The target is a carrier domain-containing protein from Pseudomonas, and the sequence used here may represent just one domain of it.

Target sequence: MTGNLIEQKIRHFFIEDMVKDNVRNAASTDELDLDSLDQTELRVFLDEDFGIKFSELPDIDPFTTIEEIVEFIQKHSRIETV

Its binding site is a mostly helical, strongly acidic surface, with hydrophobic side chains set among the carboxylates. The binder is a helical miniprotein of 76 residues.

Starting binder sequence: QSEAEKKLKSLKEVLQRLRLRARGFSEEKAIELLSQIHRVRKAIAEAEEKDEGEAAKLVAELEKSVAEIEEEIDAQ

The site comprises target D17, M18, L37, D38, T40, E41, V44, F45, E48 and D49 in helices, and target V19 and D35 in loops. The binder faces it with helices 1 and 2. All structures and binding effects described here are computed, not measured. Each design is made from, and compared with, the best one so far, called the reference.

The first design makes the edit S35A in binder helix 2, where the serine only grazes target V44 and E48. If this edit is made, binding is predicted to be better. The alanine keeps the same light contacts, so the gain may come from its greater helix propensity, or from removing a hydroxyl beside a hydrophobic valine. S35A is carried forward into the reference.

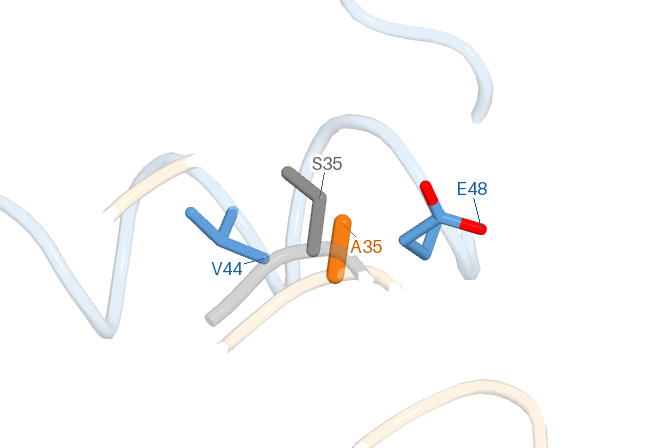
S35A beside target V44 and E48, with the old side chain gray, the new one orange and target residues blue. These views use one predicted model apiece and draw its polar contacts as dashes; the discussion ignores those that don't recur across predictions.

The edit R23Y replaces a helix 1 arginine that forms salt bridges with target D35, D38 and E41 and rests against target L37. Compared with the reference, this binder shows a large loss of predicted affinity. The tyrosine still lies on target L37 and hydrogen bonds to its backbone and to target E41, but in this setting neutral hydrogen bonds seem a poor exchange for the ion pairs.

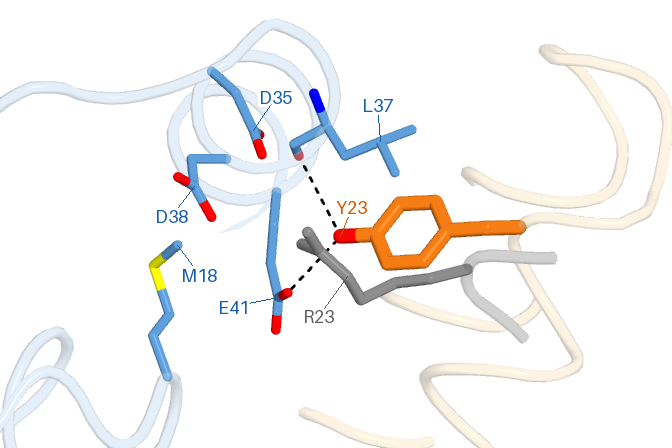
R23Y with target M18, D35, L37, D38 and E41.

In helix 2, R41H alters an arginine that lies against target D17 and pairs with its charge. In the calculations, the edit appears to compromise binding severely. Histidine still touches target D17 and hydrogen bonds to it, but it is shorter and mostly uncharged, and the missing salt bridge is the likely cost.

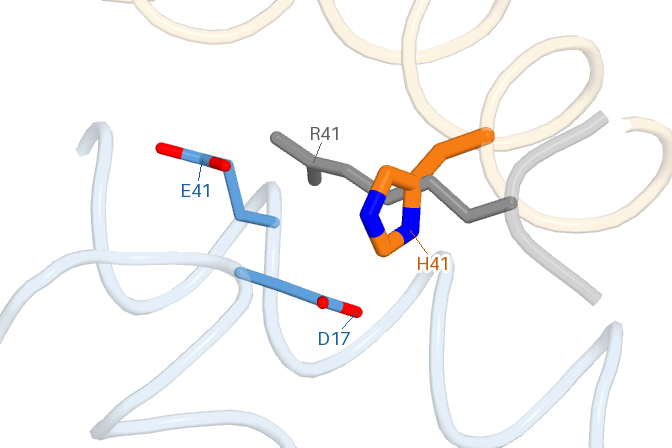
R41H with target D17 and E41.

The next design combines E13A, R23Y and A43V. Binder E13 and A43 have no lasting contact with the target, while R23 serves the acidic cluster around target L37. For this combination, the computed verdict is strongly unfavorable. The tyrosine again trades salt bridges for a hydrogen bond to target E41, and binder L34 loses its packing on that glutamate. The result resembles R23Y alone, although the edits cannot be weighed separately.

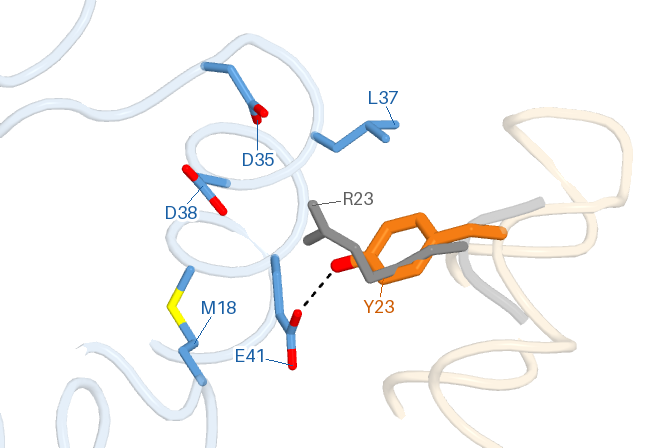
R23Y near target M18, D35, L37, D38 and E41.

R19I, L34V and R39K are made together. Binder R19 forms a salt bridge with target E41, touches target M18 and hydrogen bonds to the backbone of target D17; binder L34 leans on target E41, and binder R39 pairs with target E48. With these edits, the binder is expected to bind far less tightly. The valine reaches target T40, E41 and V44, but the isoleucine keeps only packing on target E41, and the lysine scarcely meets target E48. Binder R23 also loses its bridges to target D38 and E41. The added packing apparently cannot repay the lost charge pairing.

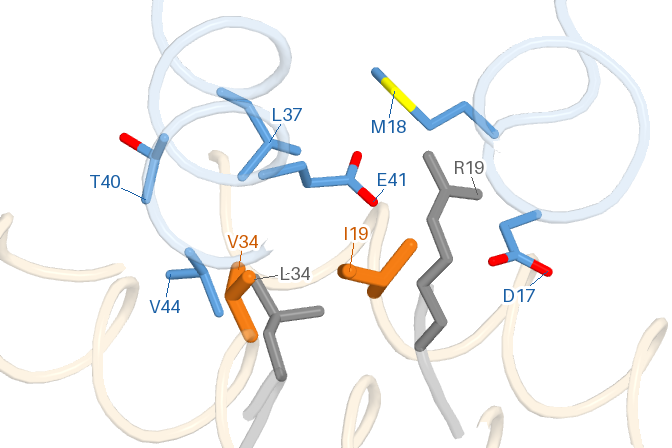
R19I and L34V with target D17, M18, L37, T40, E41 and V44.

R41A trims the arginine that pairs with target D17 to a methyl group. With the alanine in place, the modelled binder engages the target much worse than the reference does. The position no longer makes any steady contact, which supports the inference that it needs a long, positive side chain.

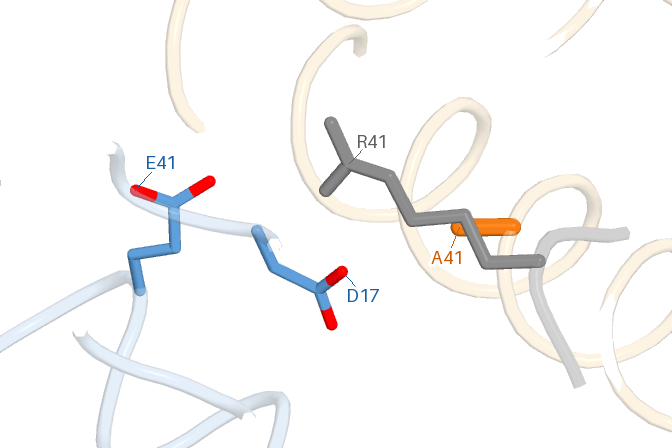
R41A with target D17 and E41.

R39E reverses the charge of the binder arginine that forms a salt bridge with target E48. If this edit is made, predicted binding is poorer. The new glutamate still lies against target E48, so repulsion between neighboring carboxylates probably replaces the former attraction.

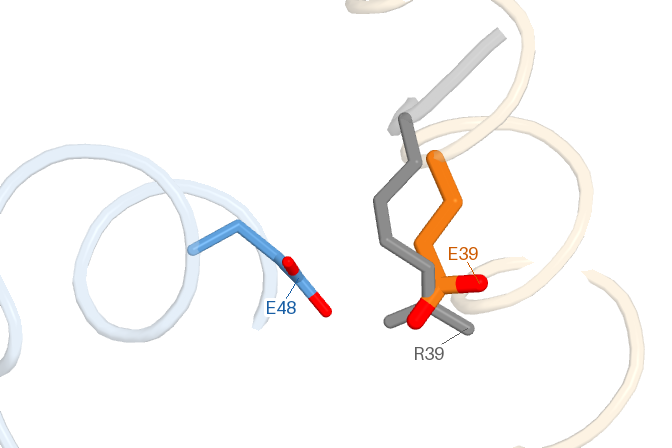
R39E beside target E48.

Another design carries Q16Y, L34N and H38D. Binder Q16 brushes target D17 and V19, binder L34 rests on target E41, and binder H38 sits against target F45, E48 and D49, hydrogen bonding to the last. Relative to the reference, computed affinity falls sharply. No reliable bound arrangement emerges, so the new contacts are unknown. An aspartate facing target E48 and D49 is one plausible cause, and the loss of the leucine is another.

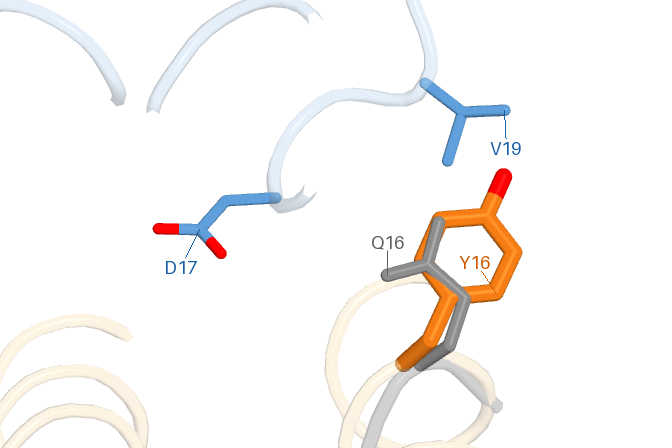
Q16Y near target D17 and V19, with the variant laid onto the pose of the reference.

Q16I, R23V and R39M put hydrophobic residues in place of the glutamine near target V19 and the arginines that pair with target D35, D38, E41 and E48. By prediction, this set appears to weaken binding. The isoleucine settles on target V19, but the valine hardly reaches target L37 and the methionine makes no steady contact. New salt bridges, from binder R19 to target D38 and from binder R41 to target E41, may partly offset those removed.

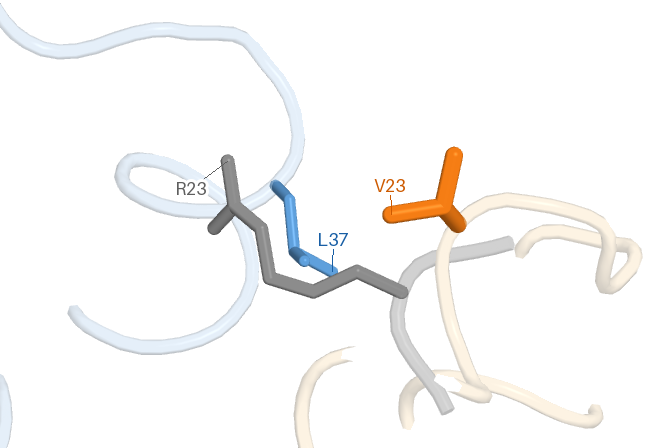
R23V beside target L37, with the old binder laid onto the new pose.

The following design joins E3P, R23Y and E68K. Binder E3 in helix 1 and E68 in helix 3 have no steady partners on the target, whereas binder R23 bridges to target D35, D38 and E41. Here the computed verdict on binding is favorable, and all three edits join S35A in the reference. The tyrosine now hydrogen bonds to target D35 and lies against target D35 and L37. Binder A22 and R19 also close onto target L37, and R19 gains a salt bridge to target D38 while giving up target D17 and M18.

Since R23Y alone is predicted to be very harmful, its effect evidently depends on the accompanying edits. Removing two glutamates and adding a lysine makes the binder more positive, which should suit an acidic target, and proline is often tolerated at the start of a helix. No single edit can be given the credit.

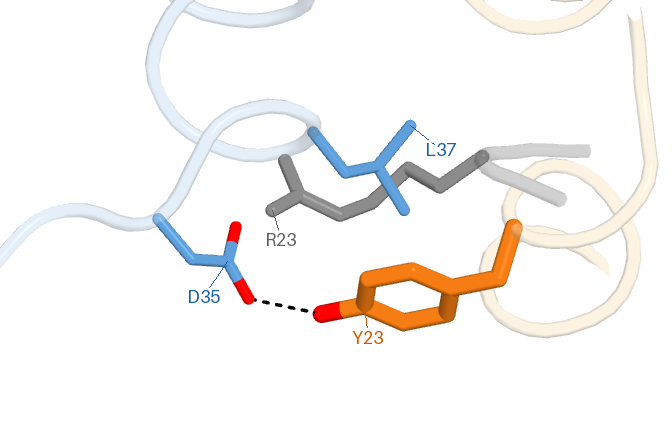
R23Y with target D35 and L37, the old binder laid onto the new pose.

Y23R, L33I and E49K restore the arginine in place of the tyrosine on target D35 and L37, and alter two helix 2 residues that lack steady target contacts. With these edits, the binder is expected to bind less tightly. The arginine pairs with target D35 and touches target L37 but does not recover its other salt bridges, and binder A22 leaves target L37. The ring may support this local packing better, though the other edits could contribute.

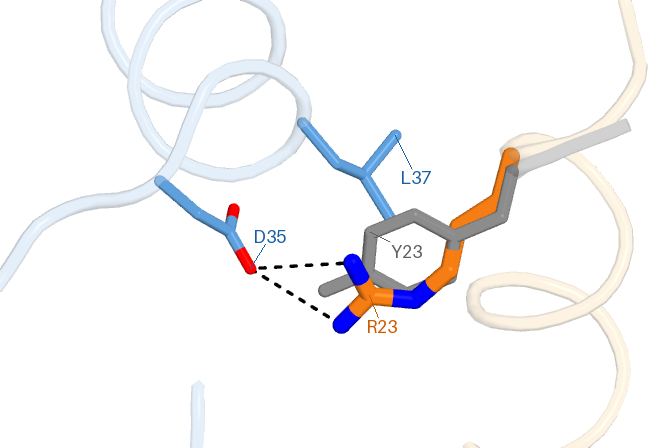
Y23R with target D35 and L37.

Y23H, R41H and K42N change the same tyrosine and two basic residues. In the present reference, binder R41 lies on target D17, hydrogen bonds to its backbone and pairs with target E41, while binder K42 pairs with target D49. With these edits in place, the target is predicted to be engaged far worse. Binder H23 hydrogen bonds to target E41 instead of target D35, binder H41 merely touches target D17, and binder N42 hydrogen bonds to target D49. Lost salt bridges, including that from binder R19 to target D38, are a likely explanation.

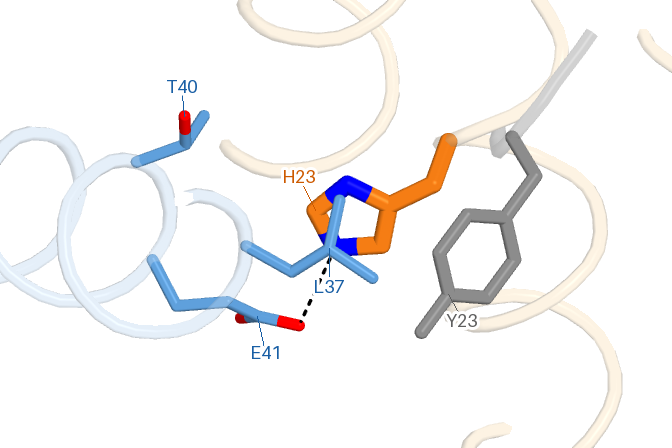
Y23H with target L37, T40 and E41, the old binder laid onto the new pose.

R41H is then made alone, replacing the arginine that spans target D17 and E41. If only this edit is made, binding is expected to be much poorer. The binder cannot be placed on the target with confidence, so no new contacts can be read, but the result fits a need for length and charge at this position.

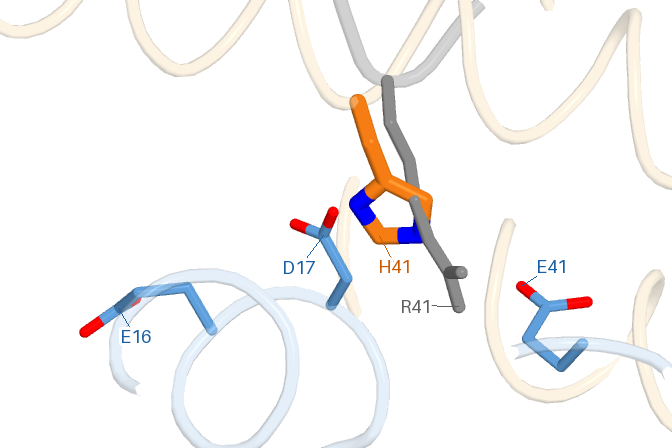
R41H with target E16, D17 and E41.

Y23K puts a lysine where the tyrosine meets target D35 and L37. In comparison with the reference, this binder shows a loss of predicted affinity. The lysine touches target L37 but forms no salt bridge with target D35, and binder A22 again loses its contact. Positive charge alone therefore seems unable to substitute for the ring and its hydroxyl.

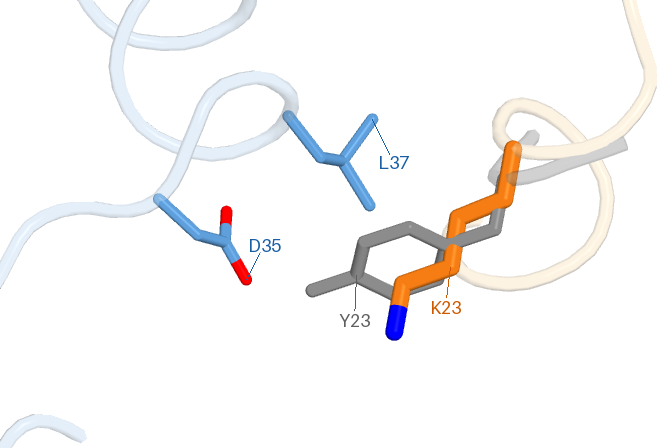
Y23K with target D35 and L37.

A further design combines Q16N, L34R and A35R. Binder Q16 now rests on target V19, binder L34 on target T40 and E41, and binder A35 lies just within reach of target V44 and E48. In the model, these edits appear to damage binding badly. No dependable pose is found. Long arginines may crowd the central target helix despite their complementary charge, but there are no contacts to confirm this.

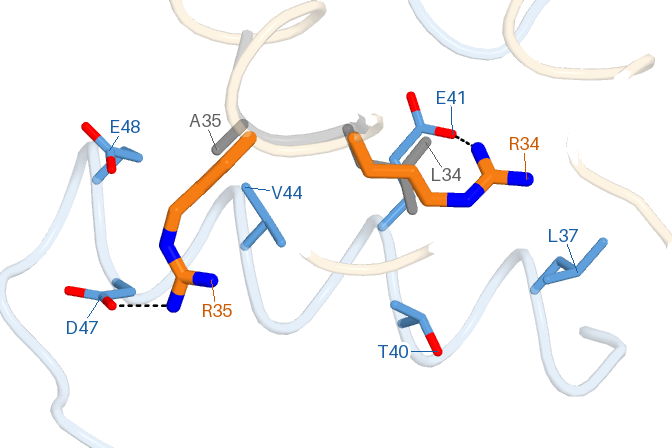
L34R and A35R with target L37, T40, E41, V44, D47 and E48.

Q16N by itself shortens the amide side chain lying on target V19 by one methylene group. The predicted verdict is unfavorable. The asparagine only skims target D17 and V19, which suggests that the length of glutamine is what allows it to pack there.

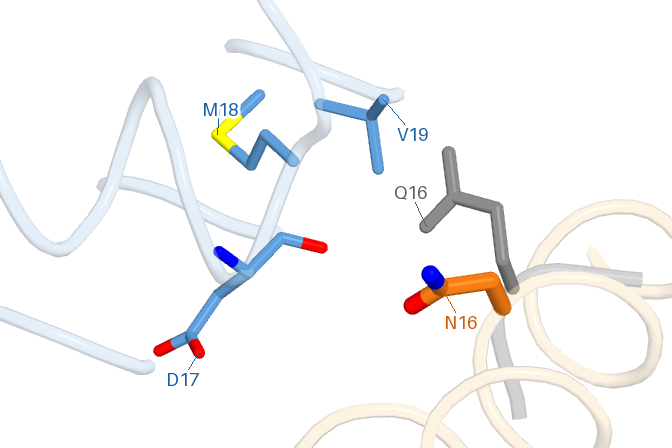
Q16N with target D17, M18 and V19.

K42S removes the helix 2 lysine that pairs with target D49. With serine there, the binder is expected to bind much less tightly. The serine scarcely reaches target D49, and helix 1 changes too: binder R19 and A22 leave target L37, and R19 loses its bridge to target D38. Contacts gained elsewhere do not seem to compensate, so the lysine may help to position the whole binder.

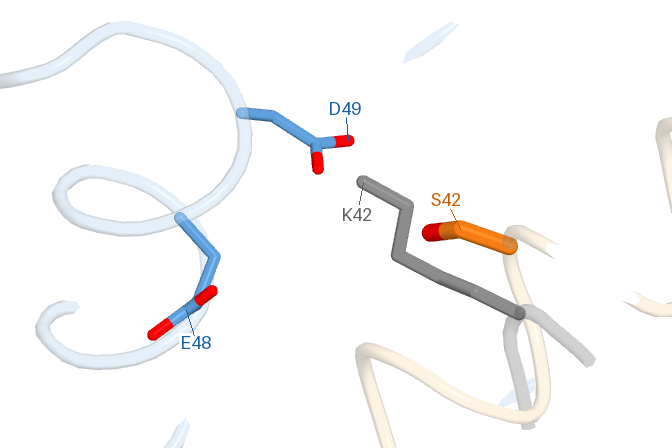
K42S with target E48 and D49.

Q16R, R41H and E49Q alter the glutamine on target V19, the arginine on target D17 and E41, and a binder glutamate with no steady target contact. With all three in place, modelled engagement of the target is far worse than for the reference. Binder R16 keeps the contact with target V19, while binder H41 touches target D17 without the backbone hydrogen bond or the salt bridge. Making the binder more positive elsewhere apparently does not replace a well-placed arginine.

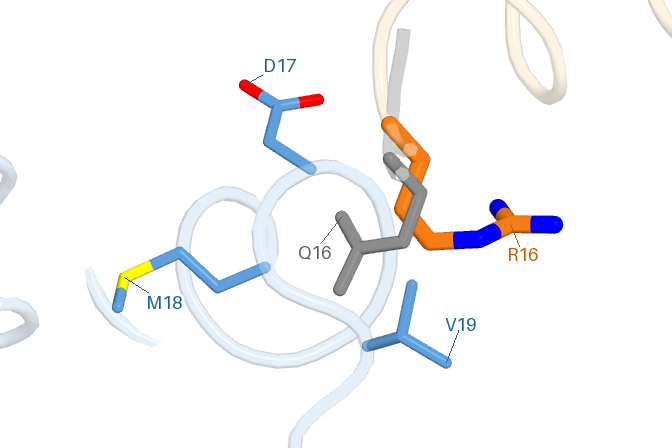
Q16R with target D17, M18 and V19.

P3E, A35S and R39S undo two retained edits and shorten the arginine paired with target E48. Binder P3 has no steady contact, and binder A35 lightly touches target V44 and E48. If these edits are made, binding is predicted to be far poorer. The bound arrangement is too uncertain to interpret, though a lost salt bridge, a more negative binder and a less stable helix could each play a part.

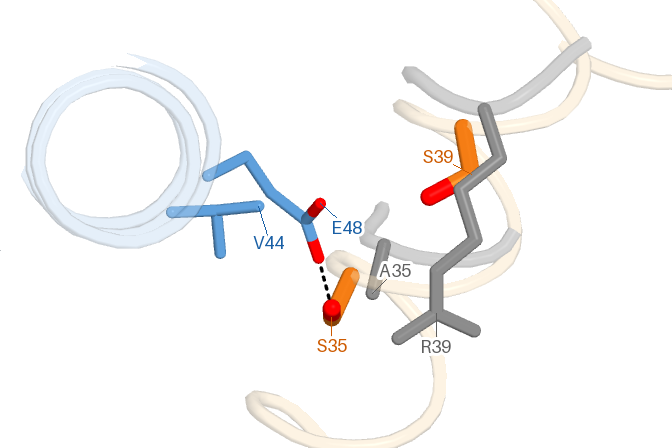
A35S and R39S with target V44 and E48.

The best design overall carries E3P, R23Y, S35A and E68K. It is predicted to bind far better than the starting binder, and its interface is modelled with confidence.

Final binder sequence: QSPAEKKLKSLKEVLQRLRLRAYGFSEEKAIELLAQIHRVRKAIAEAEEKDEGEAAKLVAELEKSVAKIEEEIDAQ

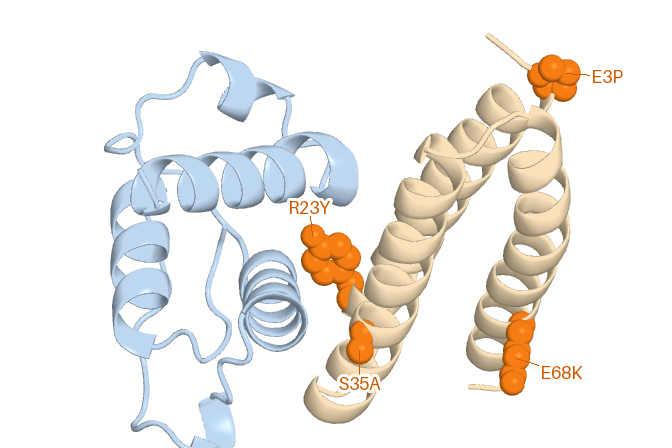
The final complex, with the target pale blue, the binder pale orange and side chains that differ from the start as orange spheres.

Against this target, the predictions favor long, positive side chains placed opposite particular carboxylates. Binder R41, on target D17 and E41, and binder K42, on target D49, show the largest costs when edited alone in the best design. Binder R39 pairs with target E48, and binder R19 with target D38 and E41, while binder H38 hydrogen bonds to target D49 and binder L34 covers target T40 and E41. The evidence for R19, L34 and H38 is less direct, because each is changed only alongside other edits.

Around these residues, the predictions favor a close fit: glutamine at binder position 16 to reach target V19, alanine at binder position 35 beside target V44, and binder A22 and Y23 against target L37. The tyrosine is favored only in the company of E3P and E68K; without them, arginine is preferred. The predictions argue against shortening or neutralizing the basic residues on the binding face of helix 2, placing acids opposite target E48 and D49 and, more tentatively, putting polar or bulky residues at binder positions 34 and 35.